# Mutating a nanobody against an Echinicola Hsp90 activator-like protein

Target, the Activator of Hsp90 ATPase homologue 1/2-like C-terminal domain-containing protein from Echinicola (possibly just one domain): MESIEHINYIKAPAEKVYQVLTSEEGLGNVWTKKLKVKPEIGFVNEFDFDEGYITKFKTVELEENDKIVWECVASDEEWIGTKVSFELTDKENVTTVILKHFDWRARTNFYRWCNYNWGMFLYRLKHYCEN

Starting nanobody (VHH): QVQLVESGGGLVQAGGSLRLSCAASGFTFNSFRMGWYRQAPGKEREFVAAINLFTGSTYYADSVKGRFTISRDNAKNTVYLQMNSLKPEDTAVYYCAVIEYLPGNPSEKYYYWGQGTQVTVSS

Predicted structure:
Amino acid sequence: MESIEHINYIKAPAEKVYQVLTSEEGLGNVWTKKLKVKPEIGFVNEFDFDEGYITKFKTVELEENDKIVWECVASDEEWIGTKVSFELTDKENVTTVILKHFDWRARTNFYRWCNYNWGMFLYRLKHYCEN
Amino acid sequence: QVQLVESGGGLVQAGGSLRLSCAASGFTFNSFRMGWYRQAPGKEREFVAAINLFTGSTYYADSVKGRFTISRDNAKNTVYLQMNSLKPEDTAVYYCAVIEYLPGNPSEKYYYWGQGTQVTVSS
């Protein structure tokens, strides 16, 4: 089982970072404009990347201002069964975000491409939260 | 430079089949999907099918599901569109595309287009 892991430091309170990661407005400005999101355990969040390319993430763990875990239930075949987690730690008006995309079956070229794009996702998250 | 050459278009009776081919060159790491689009006279270009070149996952417009199949030969940088049970409403110029995503925003894309191949389905 392989894991993509990233760390980011965001000059914003964890409450704001969590709100962005759990709302349609927040994720709509960071990831994709066509989405359905609710911060509820068991809710299947949907992200539409056009051309029938829809990713569905079930929320399997949710701790307010602290932790979010999604399980992929539909997407590209390599993503199905993988999980994405965000762990937030707030210290002195800076939130540390640890992003993991884990339970990959192998380190494929698609895995490497996603590793790059998750880094860019965190860059956009930081930019959005700090402005 | 990405370059795309389509072939396999033509005239066919309703219910018939055609197989389109698209040979691609100038490929970059960021251009991981290829697809087929079509444009009928007086209409906007519309999505038909796409394939993720890393994984082989395929995607179809609702209007063609069950009738069309996209496939690939990665060794030749070529994608195919097998079109079965053709209908007059499938008549269009069919374009091959390479879809390049902007870093950090998979919802924003650049499309590289071929010159198109005519498909005409008579009733």

The target site combined a largely aromatic helical surface (Phe110, Trp113, Tyr116, with Arg124 further along), an acidic stretch from Asp48 to Tyr53, a second acidic patch at Asp76 to Glu78, and Trp31 to Lys33. Numbering is sequential along each chain, not an antibody scheme.

All structures and outcomes here were computed, and none was confirmed by experiment. Each round mutated the best design so far, called the reference, and was compared with it.

## Round 1: G104S and Y111D

In CDR3, the Gly104 backbone hydrogen-bonded to target Arg124, and Tyr111 to target Glu51. Predicted binding was reduced, with no reliable pose. Aspartate may have been repelled by Glu51, or serine may have crowded the loop.

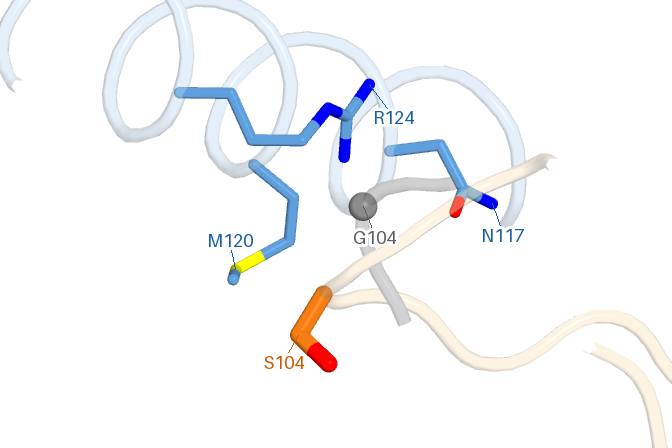
G104S near target Asn117, Met120 and Arg124, with the old side chain gray, the new one orange and target residues blue. Only one of the repeated predictions is pictured each time, with dashes for its possible hydrogen bonds; the text goes by what most predictions agree on, which may be fewer bonds.

## Round 2: N52L and N105F

Asn52 in CDR2 hydrogen-bonded to target Asp76, while Asn105 in CDR3 lay against target Arg124. The pair reduced predicted binding and left the pose uncertain. Both swaps put hydrophobic groups beside charged partners, and leucine could not replace the hydrogen bond.

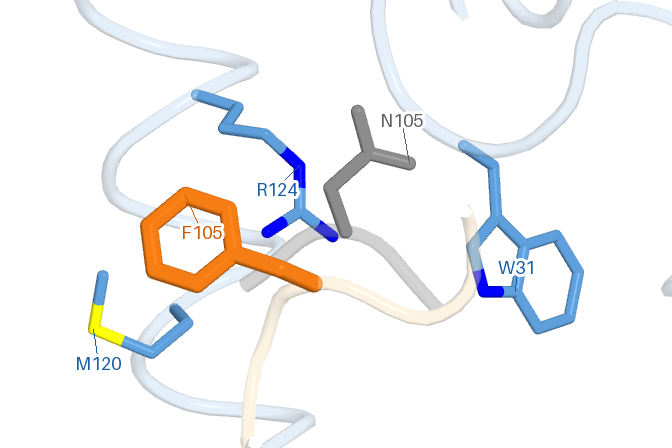
N105F beside target Trp31, Met120 and Arg124.

## Round 3: N52K, Y59F and N105M

Asn52 and Asn105 were mutated again, along with CDR2's Tyr59, which rested on target Gly52 and Tyr53 and hydrogen-bonded to Asp76. Predicted binding was greatly reduced, and no convincing complex emerged. Lysine complemented Asp76 in charge but may have been too long.

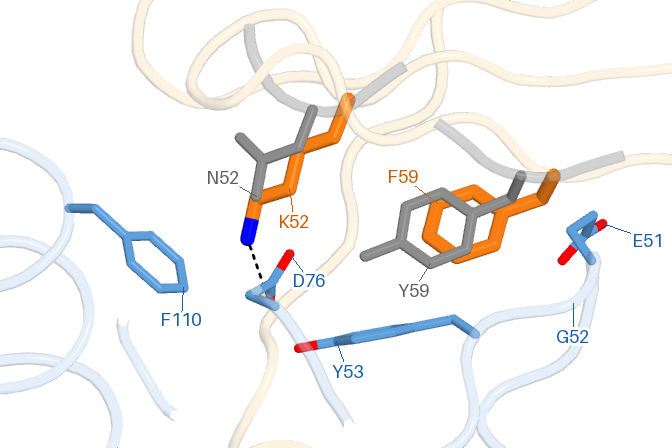
Y59F and N52K with target Glu51, Gly52, Tyr53, Asp76 and Phe110.

## Round 4: P103G

Pro103 in CDR3 only grazed target Tyr116 and Met120. Replacing it greatly improved predicted binding, and the variant became the reference.

Gly103 brushed those residues and target Arg124, while binder Arg33 lost its packing on target Tyr53. These contacts do not explain the gain. Possibly, trading a rigid proline for glycine let the loop settle better.

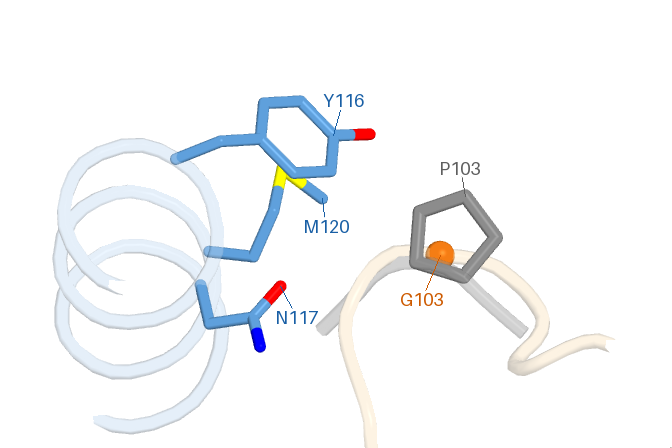
P103G near target Tyr116, Asn117 and Met120.

## Round 5: F32W

Phe32 in CDR1 packed against target Trp113. With tryptophan, predicted binding was essentially unchanged, so the reference stayed. The larger ring met the same partner and apparently added little.

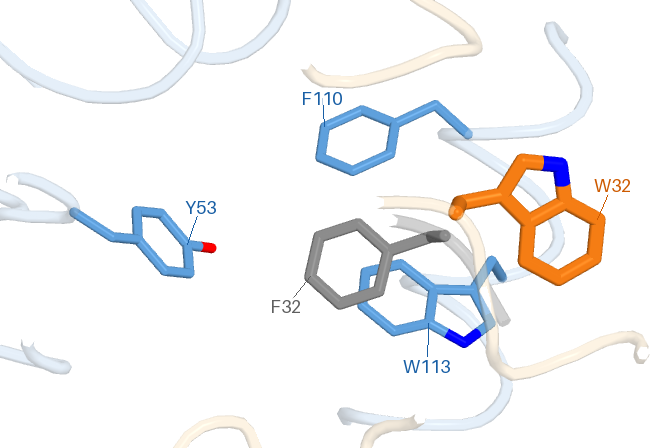
F32W among target Tyr53, Phe110 and Trp113.

## Round 6: Y59D and Y101L

Tyr59 still contacted target Gly52, Tyr53 and Asp76, whereas Tyr101 in CDR3 now only skimmed target Tyr53. Predicted binding improved, and both mutations were carried forward.

Asp59 kept only the Gly52 contact, but Leu101 packed on target Trp113. Binder Phe29 reached target Tyr116, and binder Arg33 and Lys109 gained hydrogen bonds to the target backbone at Asp50 and Phe49, respectively. Smaller side chains may have allowed a closer fit, though neither was tested alone.

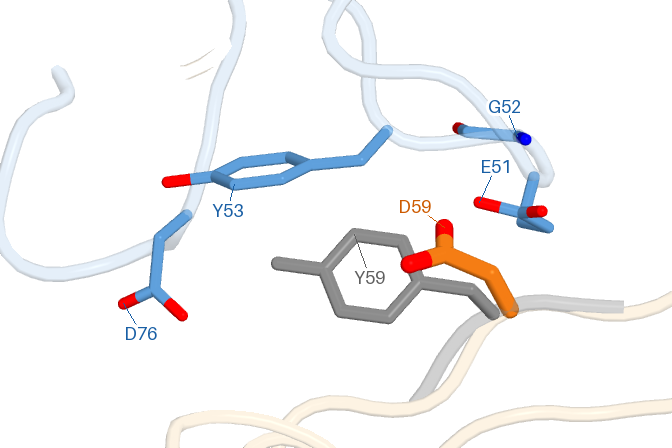
Y59D beside target Glu51, Gly52, Tyr53 and Asp76.

## Round 7: R33W, N105K and S107R

Arg33 in CDR1 hydrogen-bonded to the target backbone at Asp50 and Glu51 and packed on Tyr53. Asn105 touched target Arg124, and CDR3's Ser107 bonded to the backbone of target Trp31 and Lys33.

Predicted binding was sharply reduced, without a dependable pose. The mutations probably misplaced charge, removing it from the acidic stretch and adding it near target Arg124 and Lys33.

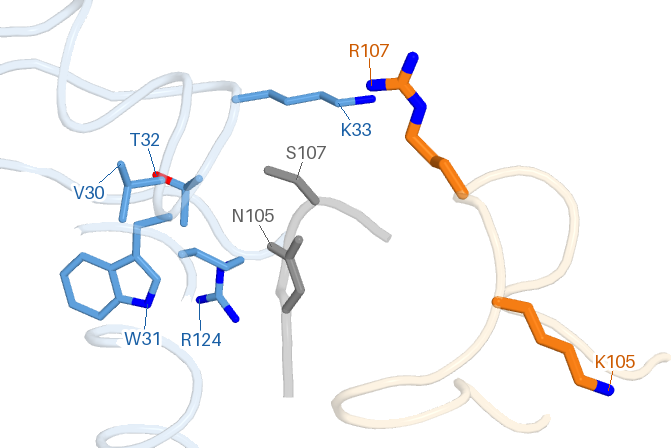
N105K and S107R laid onto the reference pose, near target Trp31, Thr32, Lys33 and Arg124.

## Round 8: F32M, R33F and N52K

Phe32 sat against target Tyr53 and Trp113, Arg33 held the target backbone, and Asn52 lightly touched target Asp76 and Phe110. A large reduction in predicted binding followed, and the binder could not be placed reliably. Phenylalanine could not supply Arg33's hydrogen bonds, one plausible cause among three changes.

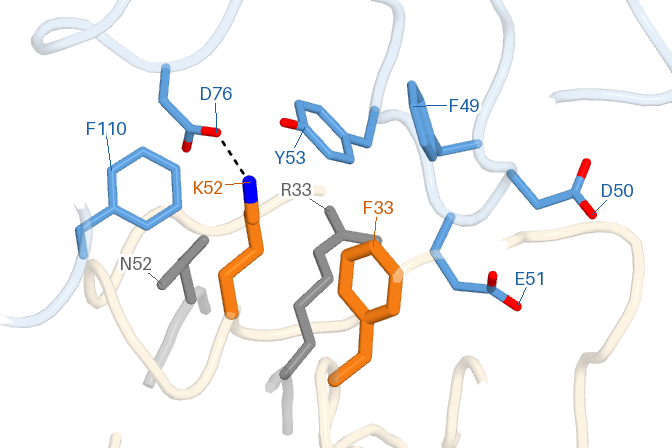
R33F and N52K with target Asp50, Glu51, Tyr53, Asp76 and Phe110.

## Round 9: F29V, S57Y and P106Y

Phe29 in CDR1 packed on target Tyr116, Ser57 in CDR2 hydrogen-bonded to target Asp76, and Pro106 in CDR3 nestled against target Trp31, Thr32 and Phe49. Predicted binding was greatly reduced, leaving no trustworthy pose. Valine may have been too short, or either tyrosine too bulky.

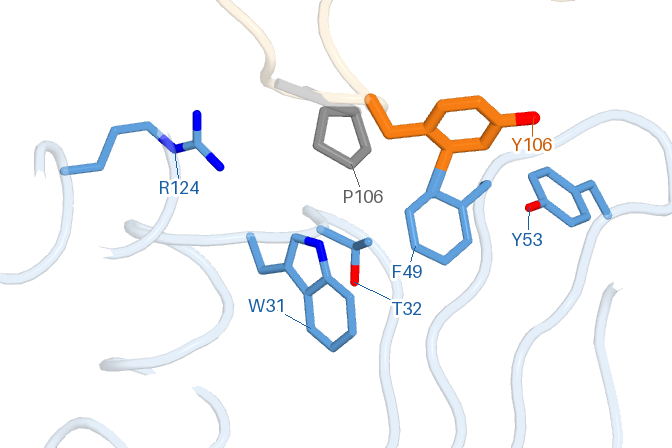
P106Y among target Trp31, Thr32, Phe49, Tyr53 and Arg124.

## Round 10: F32Y and G104D

Phe32 lay on target Tyr53 and Trp113, while Gly104 made only glancing contact with target Tyr116, Asn117 and Arg124. Together, the mutations strongly reduced predicted binding.

Tyr32 kept both partners. Asp104 hydrogen-bonded to target Tyr116, packed on Met120 and bonded to Arg124 through its backbone, but binder Arg33 lost its bond to target Asp50. The new contacts may not have repaid the cost of burying a carboxylate or restricting the loop.

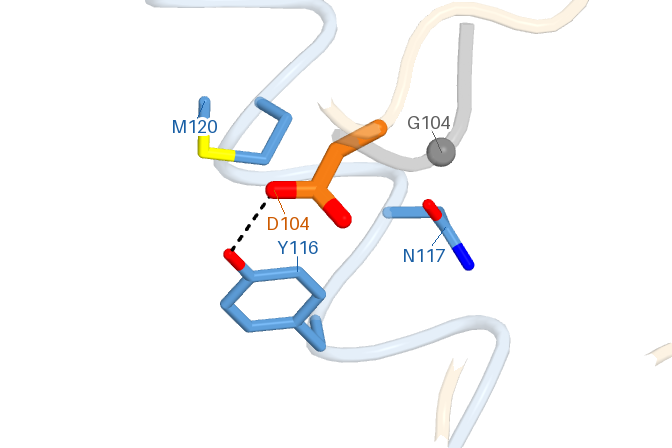
G104D beside target Tyr116, Asn117 and Met120.

## Round 11: F29R and S107D

Phe29 rested on target Tyr116, and Ser107 bonded to the backbone of target Trp31 and Lys33. Predicted binding was heavily reduced.

Arg29 made a backbone hydrogen bond to target Trp113 but lost the Tyr116 packing. Asp107 touched target Lys33 without serine's hydrogen bonds, and binder Arg33 again released target Asp50. Charged groups seemed poor substitutes for a ring and a small hydroxyl.

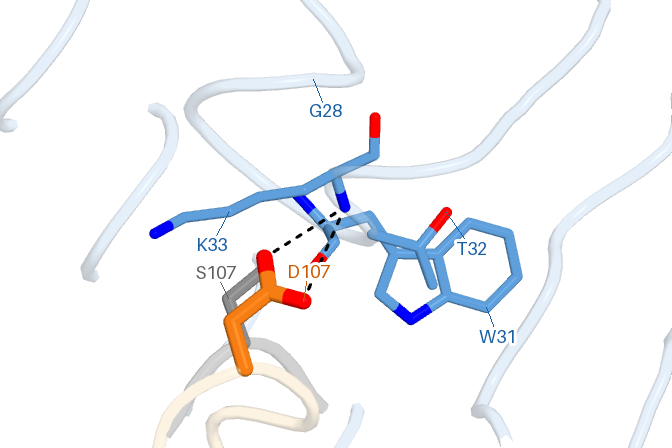
S107D near target Gly28, Trp31, Thr32 and Lys33.

## Round 12: N52L, G103V and S107W

Asn52 lay at the edge of target Asp76 and Phe110, the Gly103 backbone now bonded to target Arg124, and Ser107 held the target backbone. This combination greatly reduced predicted binding and gave no settled pose. Valine may have undone the freedom gained in round 4, and tryptophan may not have fitted.

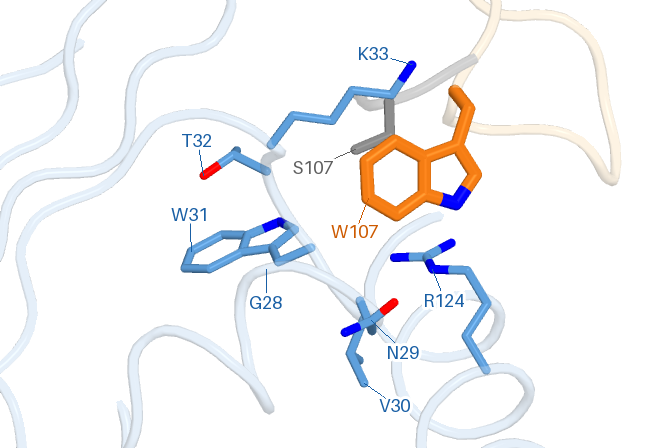
S107W beside target residues Gly28 to Lys33 and Arg124.

## Round 13: N105T

Asn105 packed against target Arg124. Threonine alone reduced predicted binding.

Thr105 kept that contact and hydrogen-bonded to the backbone of target Trp31. However, binder Pro106 and Ser107 lost their hold on Trp31, and Ser107 its packing on target Lys33. In this background, the new bond apparently cost more than it returned.

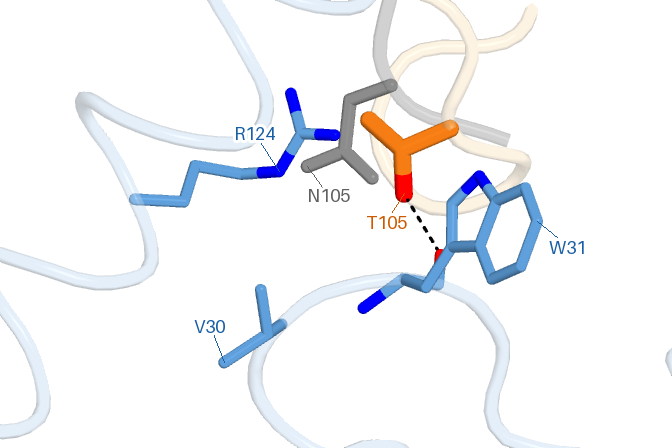
N105T near target Val30, Trp31 and Arg124.

## Round 14: N30Y, F32W and N105T

Asn30 in CDR1 had no consistent target partner, Phe32 packed on target Tyr53 and Trp113, and Asn105 on target Arg124. Predicted binding improved, and all three mutations entered the reference.

Tyr30 brushed target Trp113 and Tyr116, and Trp32 kept phenylalanine's partners. Thr105 brought the same gains and losses as in round 13. This time, though, the Gly104 backbone also bonded to target Trp31 and Asn117, and binder Ile99 packed on target Glu51.

F32W had been neutral in an earlier background and N105T unfavorable alone. That suggests a contribution from Tyr30 or cooperation between the mutations, but N30Y was never isolated.

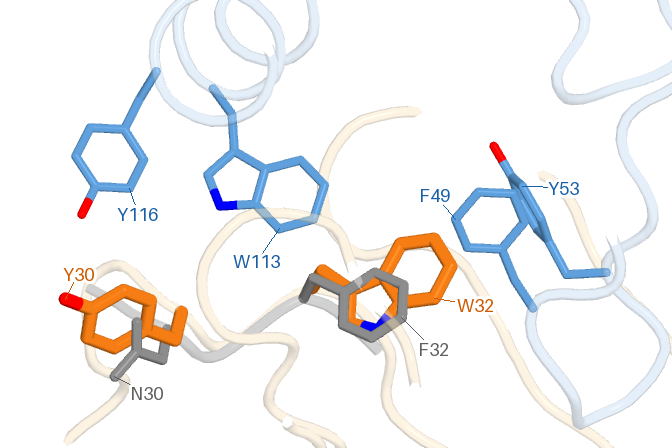
F32W and N30Y with target Phe49, Tyr53, Trp113 and Tyr116.

## Round 15: R33W, G104V and S107L

Arg33 gripped the target at Asp50, Glu51 and Tyr53, Gly104 bonded to target Trp31 and Asn117, and Ser107 only skimmed target Trp31 and Lys33. Predicted binding was greatly reduced, with no credible pose. Losing arginine's hydrogen bonds or crowding the glycine turn could each account for it.

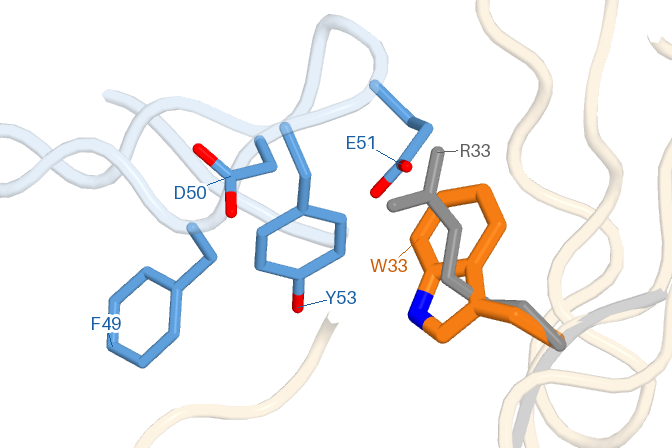
R33W laid onto the reference pose, beside target Phe49, Asp50, Glu51 and Tyr53.

## Round 16: S57G

Ser57 hydrogen-bonded to target Asp76. Predicted binding was about unchanged, and serine was retained. Gly57 hardly reached Asp76, suggesting that the bond was dispensable, perhaps because binder Asn52 and Thr55 also served that carboxylate.

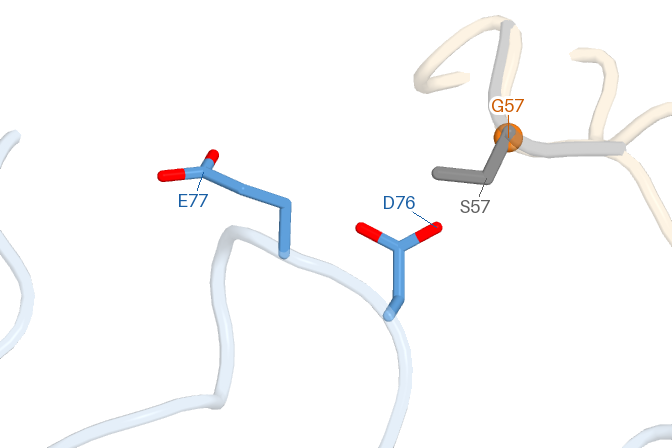
S57G beside target Asp76 and Glu77.

## The best design and what the target wants

The round 14 design was best overall, carrying N30Y, F32W, Y59D, Y101L, P103G and N105T. Its modelled interface was confident, and its predicted binding was greatly improved over the start.

Final sequence: QVQLVESGGGLVQAGGSLRLSCAASGFTFYSWRMGWYRQAPGKEREFVAAINLFTGSTDYADSVKGRFTISRDNAKNTVYLQMNSLKPEDTAVYYCAVIELLGGTPSEKYYYWGQGTQVTVSS

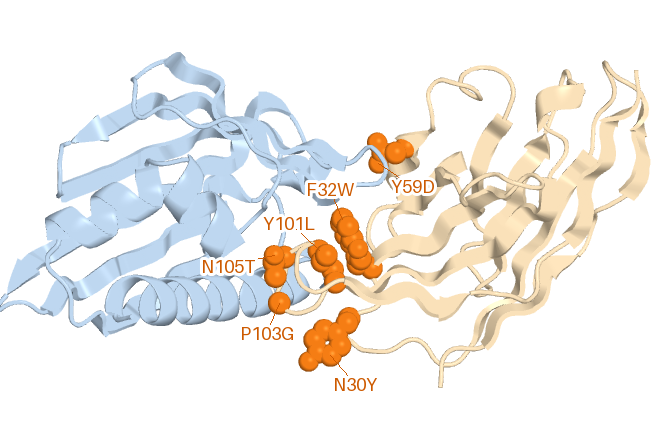
The final complex, with the target pale blue, the binder pale orange and side chains that differ from the start as orange spheres.

The predictions favored aromatic or hydrophobic cover for target Trp113 and its neighbors, supplied by binder Phe29, Trp32, Phe54 and Leu101. Around target Asp50 and Glu51, they favored positive charges and hydrogen-bond donors: binder Arg33, Lys109, Tyr37 and Tyr111. Target Asp76 was served by the small polar Asn52, Thr55 and Ser57, although the last could become glycine.

In CDR3, the predictions favored a compact turn, with Gly103 and Gly104 offering backbone bonds to target Arg124, Trp31 and Asn117, and Pro106 resting on target Thr32 and Phe49. Glycine at 103 was the only gain traceable to a single mutation, while Thr105 appeared in an improved design only in combination.

The changes to avoid were bulk or charge at binder positions 104, 105 and 107, aromatic replacements for Arg33, leucine or lysine at 52, and loss of the ring at 29. Each accompanied reduced predicted binding, but always alongside other mutations, so these cautions remain inferences.